Interviewer: The target is the ribonuclease P protein component from the Parcubacteria group: MSPVIARLSGEHNFLNIYRHGRRFKTSVAQLAYLRLKSEPTRVAVVVSKKISNLATKRNLYKRRLWACLRQQRQLLPVKGYNVIITALPAIKNLTYQELNREIEGLIAKLK

The starting nanobody, numbered sequentially along its chain, is: QVQLVETGGGLVQPGGSLRLSCTASGFISRLSIMNWVRQAPGKGLEWLSGITVAFGDTYYADSVKGRFTISRDNAKNTLYLQMNSLQPDDTAVYFCAKLPLPLFFGIGDPSYFDYWGQGTQVTVSS

The two are predicted to dock like this:
């Protein structure tokens, strides 16, 4: 079975997280999350047009973030969180190793 | 595709009031934050205020808090800025702009806005 991370979708879920969730920012990413009781953990990754007007470049950064999340999968709680990770422009300047450390630090904020 | 059109600008005396409108055509997601930004002659962009589409939560720059009021009419898809106690240094082109998703720590940064109106001129002079 592949280590697939469940995707967060639905406008209502995003709104609940933005309104009621906890929020953290690093130099390269914004984290927002809402604690759930027993539902599976779900993650969304957002990359804005400010990072690039080119969809191909935005997809590249999204793929890099997902790769880091999959590499850190064992640290992600199996249940209990709806999570949004939003890339900030400085993310363009990171190596994969630096990005991976940033993602590990974001996962550690889930409490 | 979203288009934003500002109206309501004009000439007003110091101490006066003015109400700006911004009508949106096209779909505005409930995730969006609608914003007012101004650009005074020879100056950069200055974010003034924002309102969440879904909940009507409002945010203000310190420079306008207490004098300006942002509001939105969901039925008319129209954003408003009520400006009171206007002074000459409020003279600027005023823009409405859309932030497509909340950036909690970047809410007042115009570089994240995806759609902009053409602007409406406000001139405060005697």
């Amino acid at each position: 079975m592949s280590p697939v991370i469940a995707r967060l979708s639905g406008e209502h879920n995003f709104l609940n997280i933005y309104r009621h969730g906890r929020r953290f920012k690093t130099s390269v990413a914004q984290l927002a999350y809402l604690r759930l009781k027993s539902e599976p953990t779900r993650v969304a990754v957002v990359v804005s047009k400010k990072i690039s007007n080119l969809a191909t470049k935005r997809n590249l950064y999204k793929r890099r973030l997902w790769a880091c999340l999959r590499q850190q999968r064992q640290l992600l709680p199996v249940k209990g969180y709806n999570v949004i990770i939003t890339a900030l422009p400085a993310i363009k300047n990171l190596t994969y190793q630096e990005l991976n450390r940033e993602i590990e630090g974001l996962i550690a904020k889930l409490k | 595709q979203v288009q934003l059109v500002e109206t309501g600008g004009g000439l007003v005396q110091p101490g006066g009031s003015l109400r700006l409108s911004c009508t949106a055509s096209g779909f505005i997601s409930r995730l969006s934050i609608m914003n007012w930004v101004r650009q005074a002659p020879g100056k950069g962009l200055e974010w003034l205020s924002g309102i969440t589409v879904a909940f009507g939560d409002t945010y203000y720059a310190d420079s306008v808090k207490g004098r300006f009021t942002i509001s939105r009419d969901n039925a008319k898809n129209t954003l408003y800025l009520q400006m009171n106690s206007l002074q000459p240094d409020d003279t600027a082109v005023y823009f409405c702009a859309k932030l497509p998703l909340p950036l909690f720590f970047g809410i007042g940064d115009p570089s994240y806005f995806d759609y902009w109106g053409q602007g409406t001129q406000v001139t405060v002079s005697s």

Designer: All structures and binding outcomes here are computed predictions, and none is a measurement.

Interviewer: What happens with F104->P, in the binder's CDR3?

Designer: It scores below the starting design, which remains the current lead. Phenylalanine rests against target Y18, R23 and A32, with a backbone hydrogen bond to Q30. With proline, the binder cannot be placed reliably. Proline removes the aromatic ring and constrains the backbone, and either could be responsible.

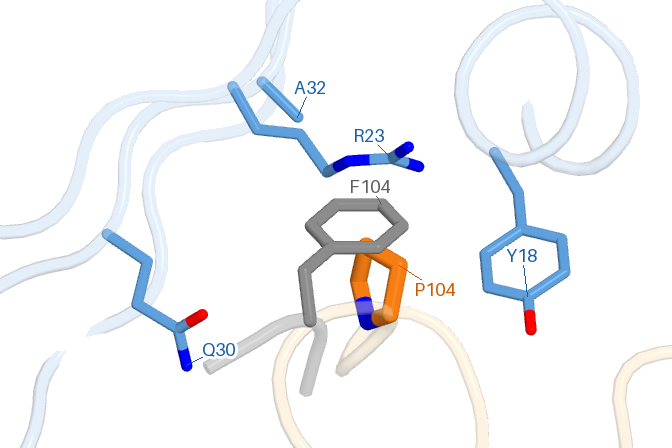
F104->P is shown with the old side chain in gray, the new in orange, and target Y18, R23, Q30 and A32 in blue. The close-ups each come from a single predicted structure, whose polar contacts are dashed; the text follows the consensus of the predictions, so the two can differ.

Interviewer: How about R30->M, in CDR1?

Designer: This candidate scores above the start and becomes the current lead. Arginine touches helical target residues E11 and L15, while methionine keeps only E11. Binder L31 and F104 also lose target Y18, and the hydrogen bond from F104 disappears. These losses do not explain the improvement.

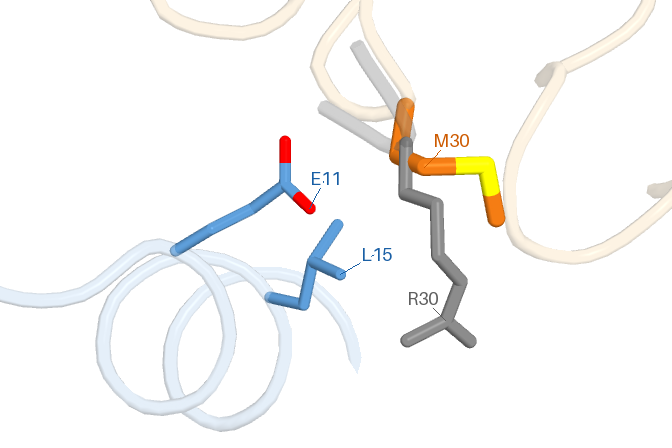
R30->M is shown with target E11 and L15.

Interviewer: With M30 carried forward, what does the neighboring S29->N do?

Designer: It scores far below the current lead. Serine only grazes target E11, yet asparagine leaves no dependable binding arrangement. So faint a contact hardly explains that, though CDR1 may need a small residue here to hold its shape.

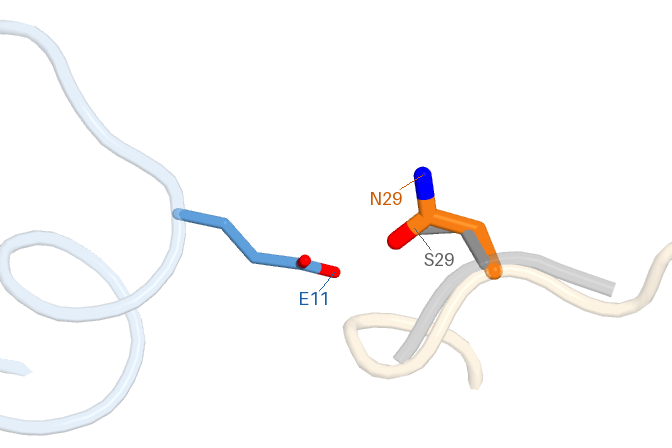
S29->N appears beside target E11.

Interviewer: And M30->K?

Designer: Lysine scores below methionine. It still lies against target E11 and adds a backbone hydrogen bond to it, while binder L31 and F104 regain target Y18 and binder L101 meets target V46. The added contacts do not account for the result, but with arginine also behind methionine, a positive charge may be unwelcome here.

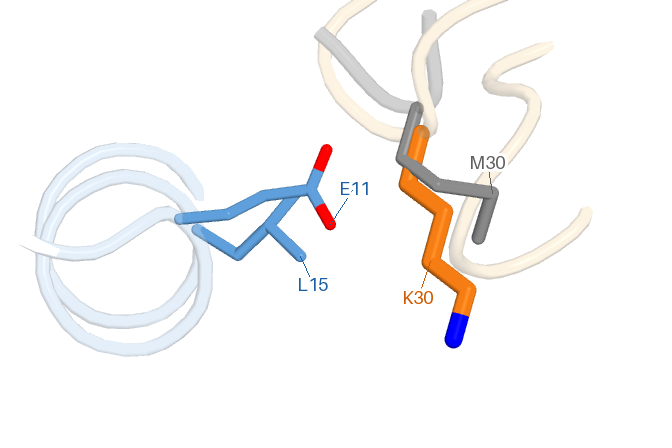
M30->K is drawn with target E11 and L15.

Interviewer: What comes of Y115->Q, at the end of CDR3?

Designer: The substitution scores below the current lead. Tyrosine brushes target K49, whereas glutamine has no lasting target contact. Binder M30, L31 and L101 gain contacts, but S111 loses its backbone hydrogen bond to target K50. The tyrosine may help position the loop.

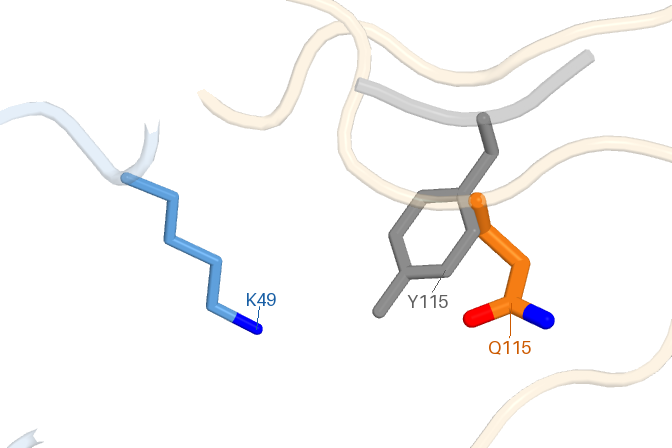
Y115->Q is shown with target K49.

Interviewer: How does P102->Y + G106->F + S111->E fare, all in CDR3?

Designer: Together they score above the current lead, and all are carried forward. Proline touches target Y18 and V46, while tyrosine lies against V46, S48 and T86 and makes a backbone hydrogen bond to Q30. Where glycine has no stable contact, binder F106 reaches target K25 and L88. Binder E111 keeps serine's backbone hydrogen bond to target K50 and adds a salt bridge, and binder Y112 settles against the same lysine. Broader aromatic coverage and charge pairing could both help, but their contributions cannot be separated.

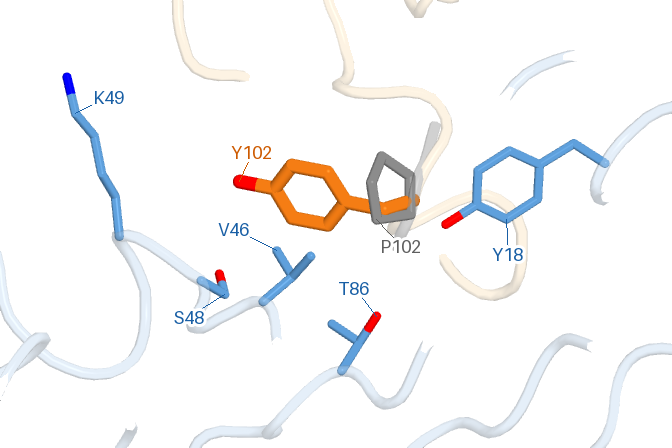
P102->Y appears with target Y18, V46, S48, K49 and T86.

Interviewer: What about F105->Q, in the same loop?

Designer: That scores far below the current lead. Phenylalanine spans target strand residues R23, F24, K25 and Q30. Glutamine gains a hydrogen bond to Q30 but gives up R23 and F24, and binder F106 loses target K25. A polar amide seems a poor replacement for a broad ring across this surface.

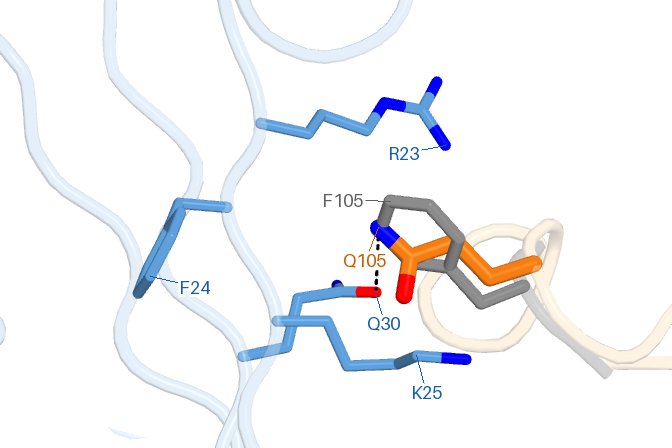
F105->Q is drawn with target R23, F24, K25 and Q30.

Interviewer: And L101->S + F104->D + F106->W, also in CDR3?

Designer: This combination scores far below the current lead. Beforehand, L101 touches target Y18, F104 touches target R23, and F106 touches target K25 and L88. Afterward, the binder's placement is uncertain. Lost hydrophobic surface or the bulk of tryptophan could be the cause, but no substitution can be singled out.

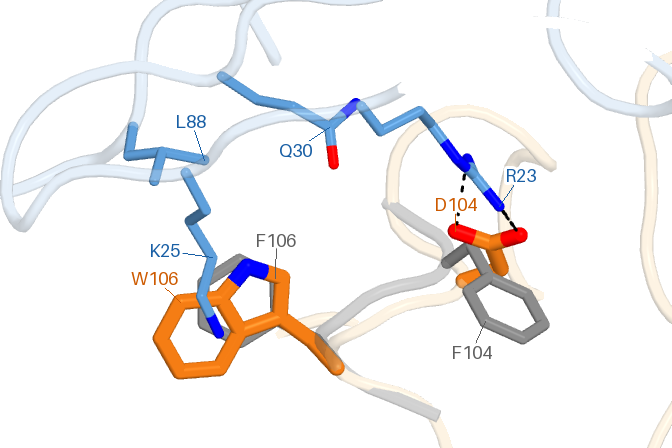
F106->W and F104->D are shown with target R23, K25, Q30 and L88.

Interviewer: Back in CDR1, how does M30->I compare?

Designer: Isoleucine scores below methionine, so M30 stays. It keeps target E11 and adds L15, while binder F55 in CDR2 loses target Y18. Being hydrophobic is apparently not enough, and methionine's flexible, unbranched, uncharged chain may be the better fit.

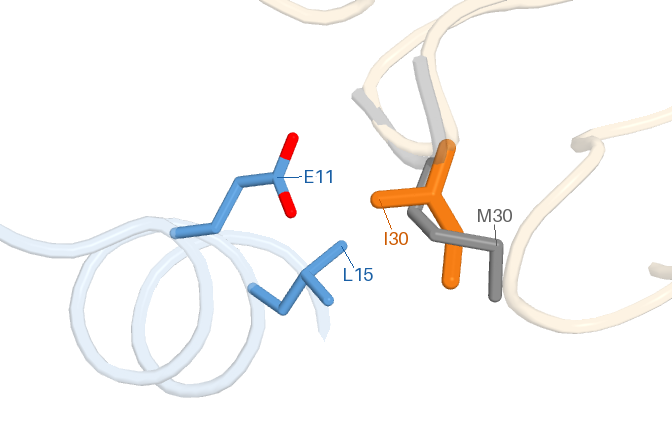
M30->I appears with target E11 and L15.

Interviewer: What is the outcome of M30->K + Y102->N + F106->Y, across CDR1 and CDR3?

Designer: The candidate scores far below the current lead. Lysine trades target E11 for L15. Asparagine retains the backbone hydrogen bond to target Q30 but loses V46, S48 and T86, while binder Y106 preserves the contacts with target K25 and L88. Losing the ring at 102 is a plausible cost, although lysine is already unfavorable alone and the effects are mixed here.

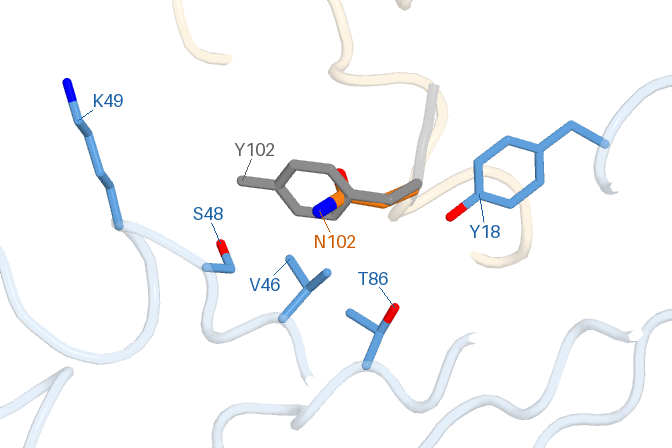
Y102->N is drawn with target Y18, V46, S48, K49 and T86.

Interviewer: What does F105->L do in CDR3?

Designer: Leucine scores far below phenylalanine. Like glutamine, it holds target K25 and Q30 but lets go of R23 and F24. In both cases, target Y18 gains binder Y102 and loses binder F55. Since leucine is nonpolar, the ring's size and flatness probably matter beyond hydrophobicity.

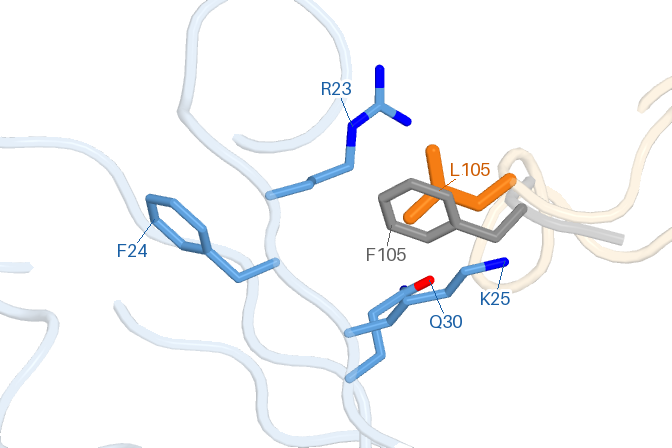
F105->L is shown with target R23, F24, K25 and Q30.

Interviewer: And L31->I, in CDR1?

Designer: It scores below the current lead. Both isomers sit against E11, F14 and L15 on the target helix, but with isoleucine, binder F55 loses target Y18. Branching closer to the backbone may alter how the neighboring loops meet that helix.

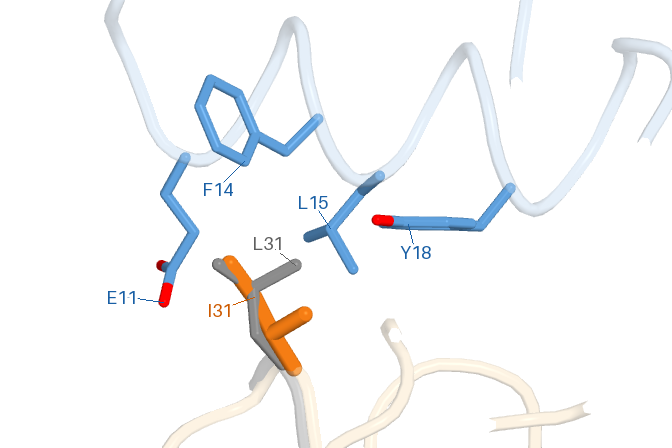
L31->I appears with target E11, F14, L15 and Y18.

Interviewer: How does Y102->F turn out, in CDR3?

Designer: Phenylalanine scores above tyrosine, making this candidate the current lead. The backbone hydrogen bond to target Q30 remains, as does the packing against V46, S48 and T86, so the contacts do not distinguish them. Perhaps tyrosine's hydroxyl sheds water there without finding a good partner.

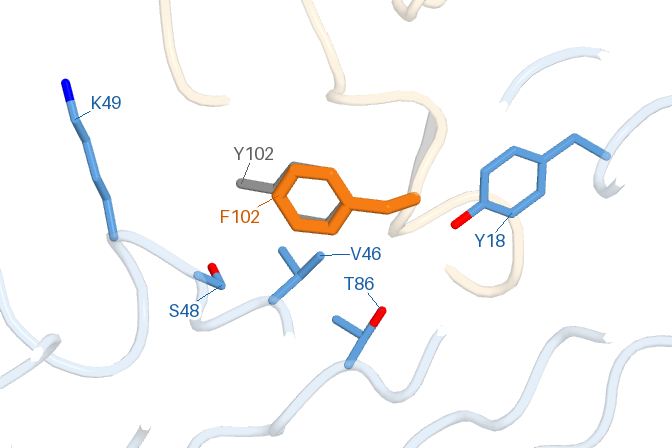
Y102->F is drawn with target Y18, V46, S48, K49 and T86.

Interviewer: With F102 in place, what about the adjacent L103->G?

Designer: That substitution scores far below the current lead. Leucine only skims target Q30, S48, T86 and L88, and glycine makes no persistent contact. Such light contacts seem insufficient to explain the drop. Glycine's flexibility may loosen the stretch of CDR3 that presents the aromatic rings.

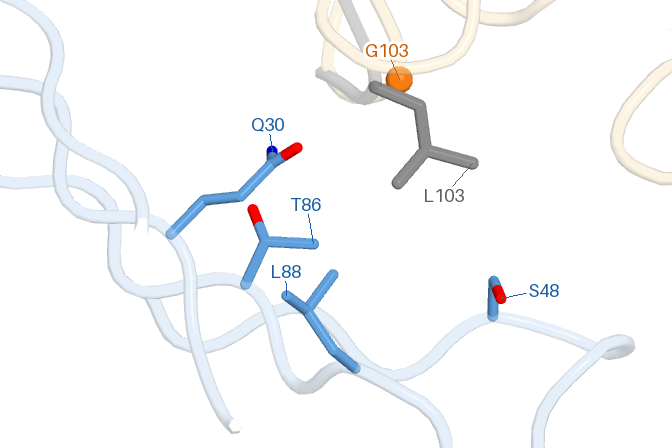
L103->G is shown with target Q30, S48, T86 and L88.

Interviewer: How does F105->L fare on this F102 background?

Designer: Here it scores below the current lead. Leucine now keeps phenylalanine's contacts with target R23, F24, K25 and Q30, although binder Y112 loses target K50. The retained coverage may explain why the penalty is smaller than before, but the ring is preferred on both backgrounds.

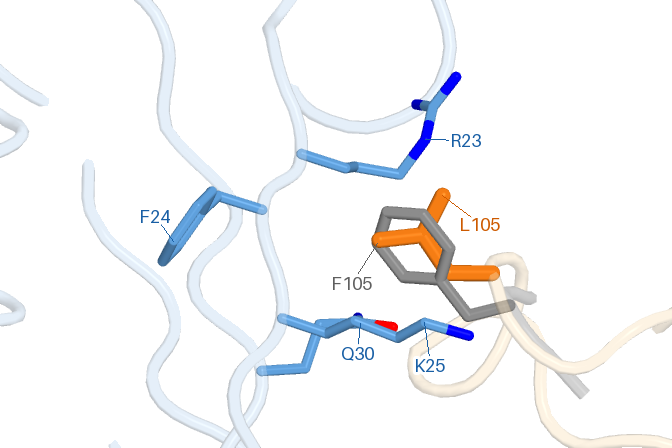
F105->L appears with target R23, F24, K25 and Q30.

Interviewer: And F104->L, next door?

Designer: Leucine scores below phenylalanine here too. The ring rests on target R23, which leucine scarcely reaches. An aromatic face can lie favorably against arginine, which may be part of why neither leucine nor proline matches it.

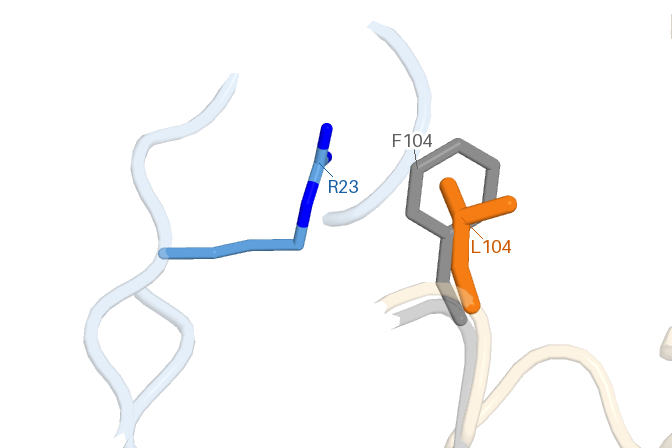
F104->L is drawn beside target R23.

Interviewer: What happens with A54->V + F105->V + F106->E, across CDR2 and CDR3?

Designer: The set scores far below the current lead. Before the change, A54 touches target L15, F105 covers target R23, F24, K25 and Q30, and F106 meets target K25 and L88. After it, no reliable complex emerges. Removing adjacent rings may cost more than glutamate could recover near a lysine, though crowding at 54 could also contribute.

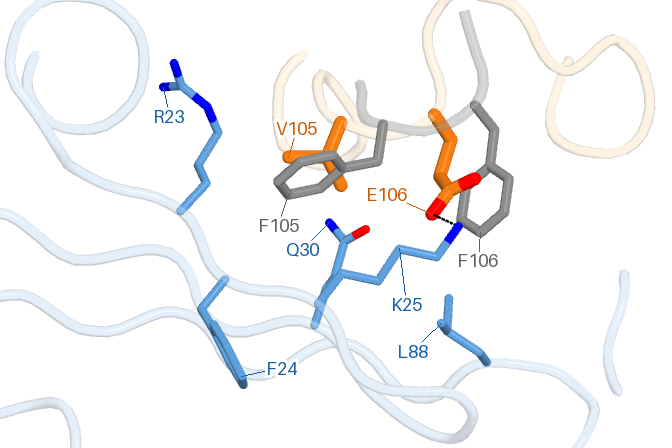
F105->V and F106->E are shown with target R23, F24, K25, Q30 and L88.

Interviewer: How about F102->L + F105->Q + Y112->E, within CDR3?

Designer: This candidate scores far below the current lead. Leucine keeps target V46 and picks up F14, but loses S48, T86 and the hydrogen bond to Q30. Glutamine holds only target Q30. Glutamate stays against target K50 and adds a hydrogen bond to S48. Elsewhere, binder Y59 hydrogen-bonds to target Y18 and binder D109 forms a salt bridge with target K50, while binder E111 loses its backbone bond there and F106 leaves target K25. The new polar contacts apparently cannot offset the lost aromatic packing, though the substitutions are not separable.

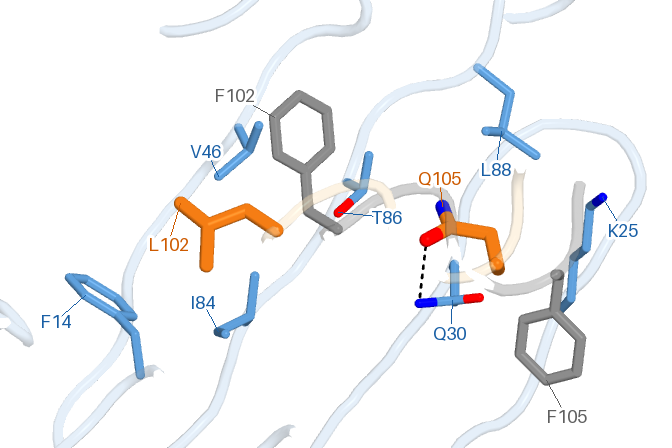
F102->L and F105->Q appear with target F14, K25, Q30, V46, I84, T86 and L88.

Interviewer: Which candidate ranks highest overall?

Designer: The one carrying R30->M + P102->F + G106->F + S111->E. It scores far above the start, and its interface is predicted with moderate confidence. Its sequence is: QVQLVETGGGLVQPGGSLRLSCTASGFISMLSIMNWVRQAPGKGLEWLSGITVAFGDTYYADSVKGRFTISRDNAKNTLYLQMNSLQPDDTAVYFCAKLPLFLFFFIGDPEYFDYWGQGTQVTVSS

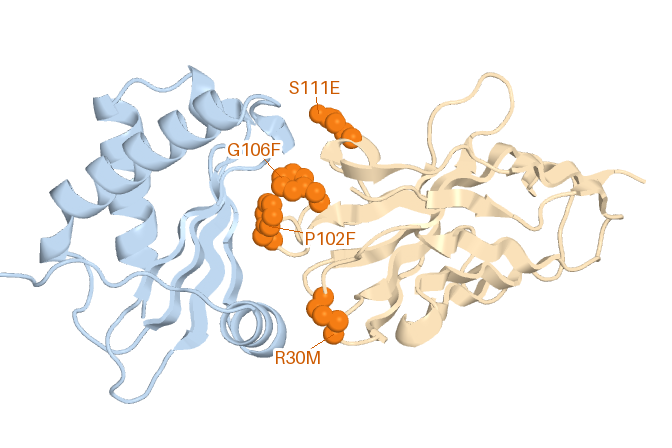
The whole final complex is shown with the target in pale blue, the binder in pale orange, and side chains that differ from the start as orange spheres.

Interviewer: So what does this target want from a binder?

Designer: The predictions favor an aromatic CDR3 spread over the target's strands and nearby loops. At binder position 102, phenylalanine is preferred to tyrosine against target V46, S48 and T86, with a backbone hydrogen bond to Q30. Phenylalanine is also favored at 104, against target R23, and at 105, across target R23, F24, K25 and Q30. Binder F106 extends that surface to target K25 and L88, while binder E111 and Y112 engage target K50, although the support for these positions comes only from combined substitutions.

Along the target helix, the predictions favor nonpolar side chains of particular shapes: methionine at binder 30 against target E11, and leucine at binder 31 against target E11, F14 and L15. Binder A54, F55 and L101 complete the patch around target L15, Y18 and R19.

In the binder, they argue against a positive charge at 30, isoleucine at 30 or 31, and giving up the rings at 104 or 105. They also favor keeping S29, L103 and Y115, whose faint contacts with the target understate their importance to predicted binding.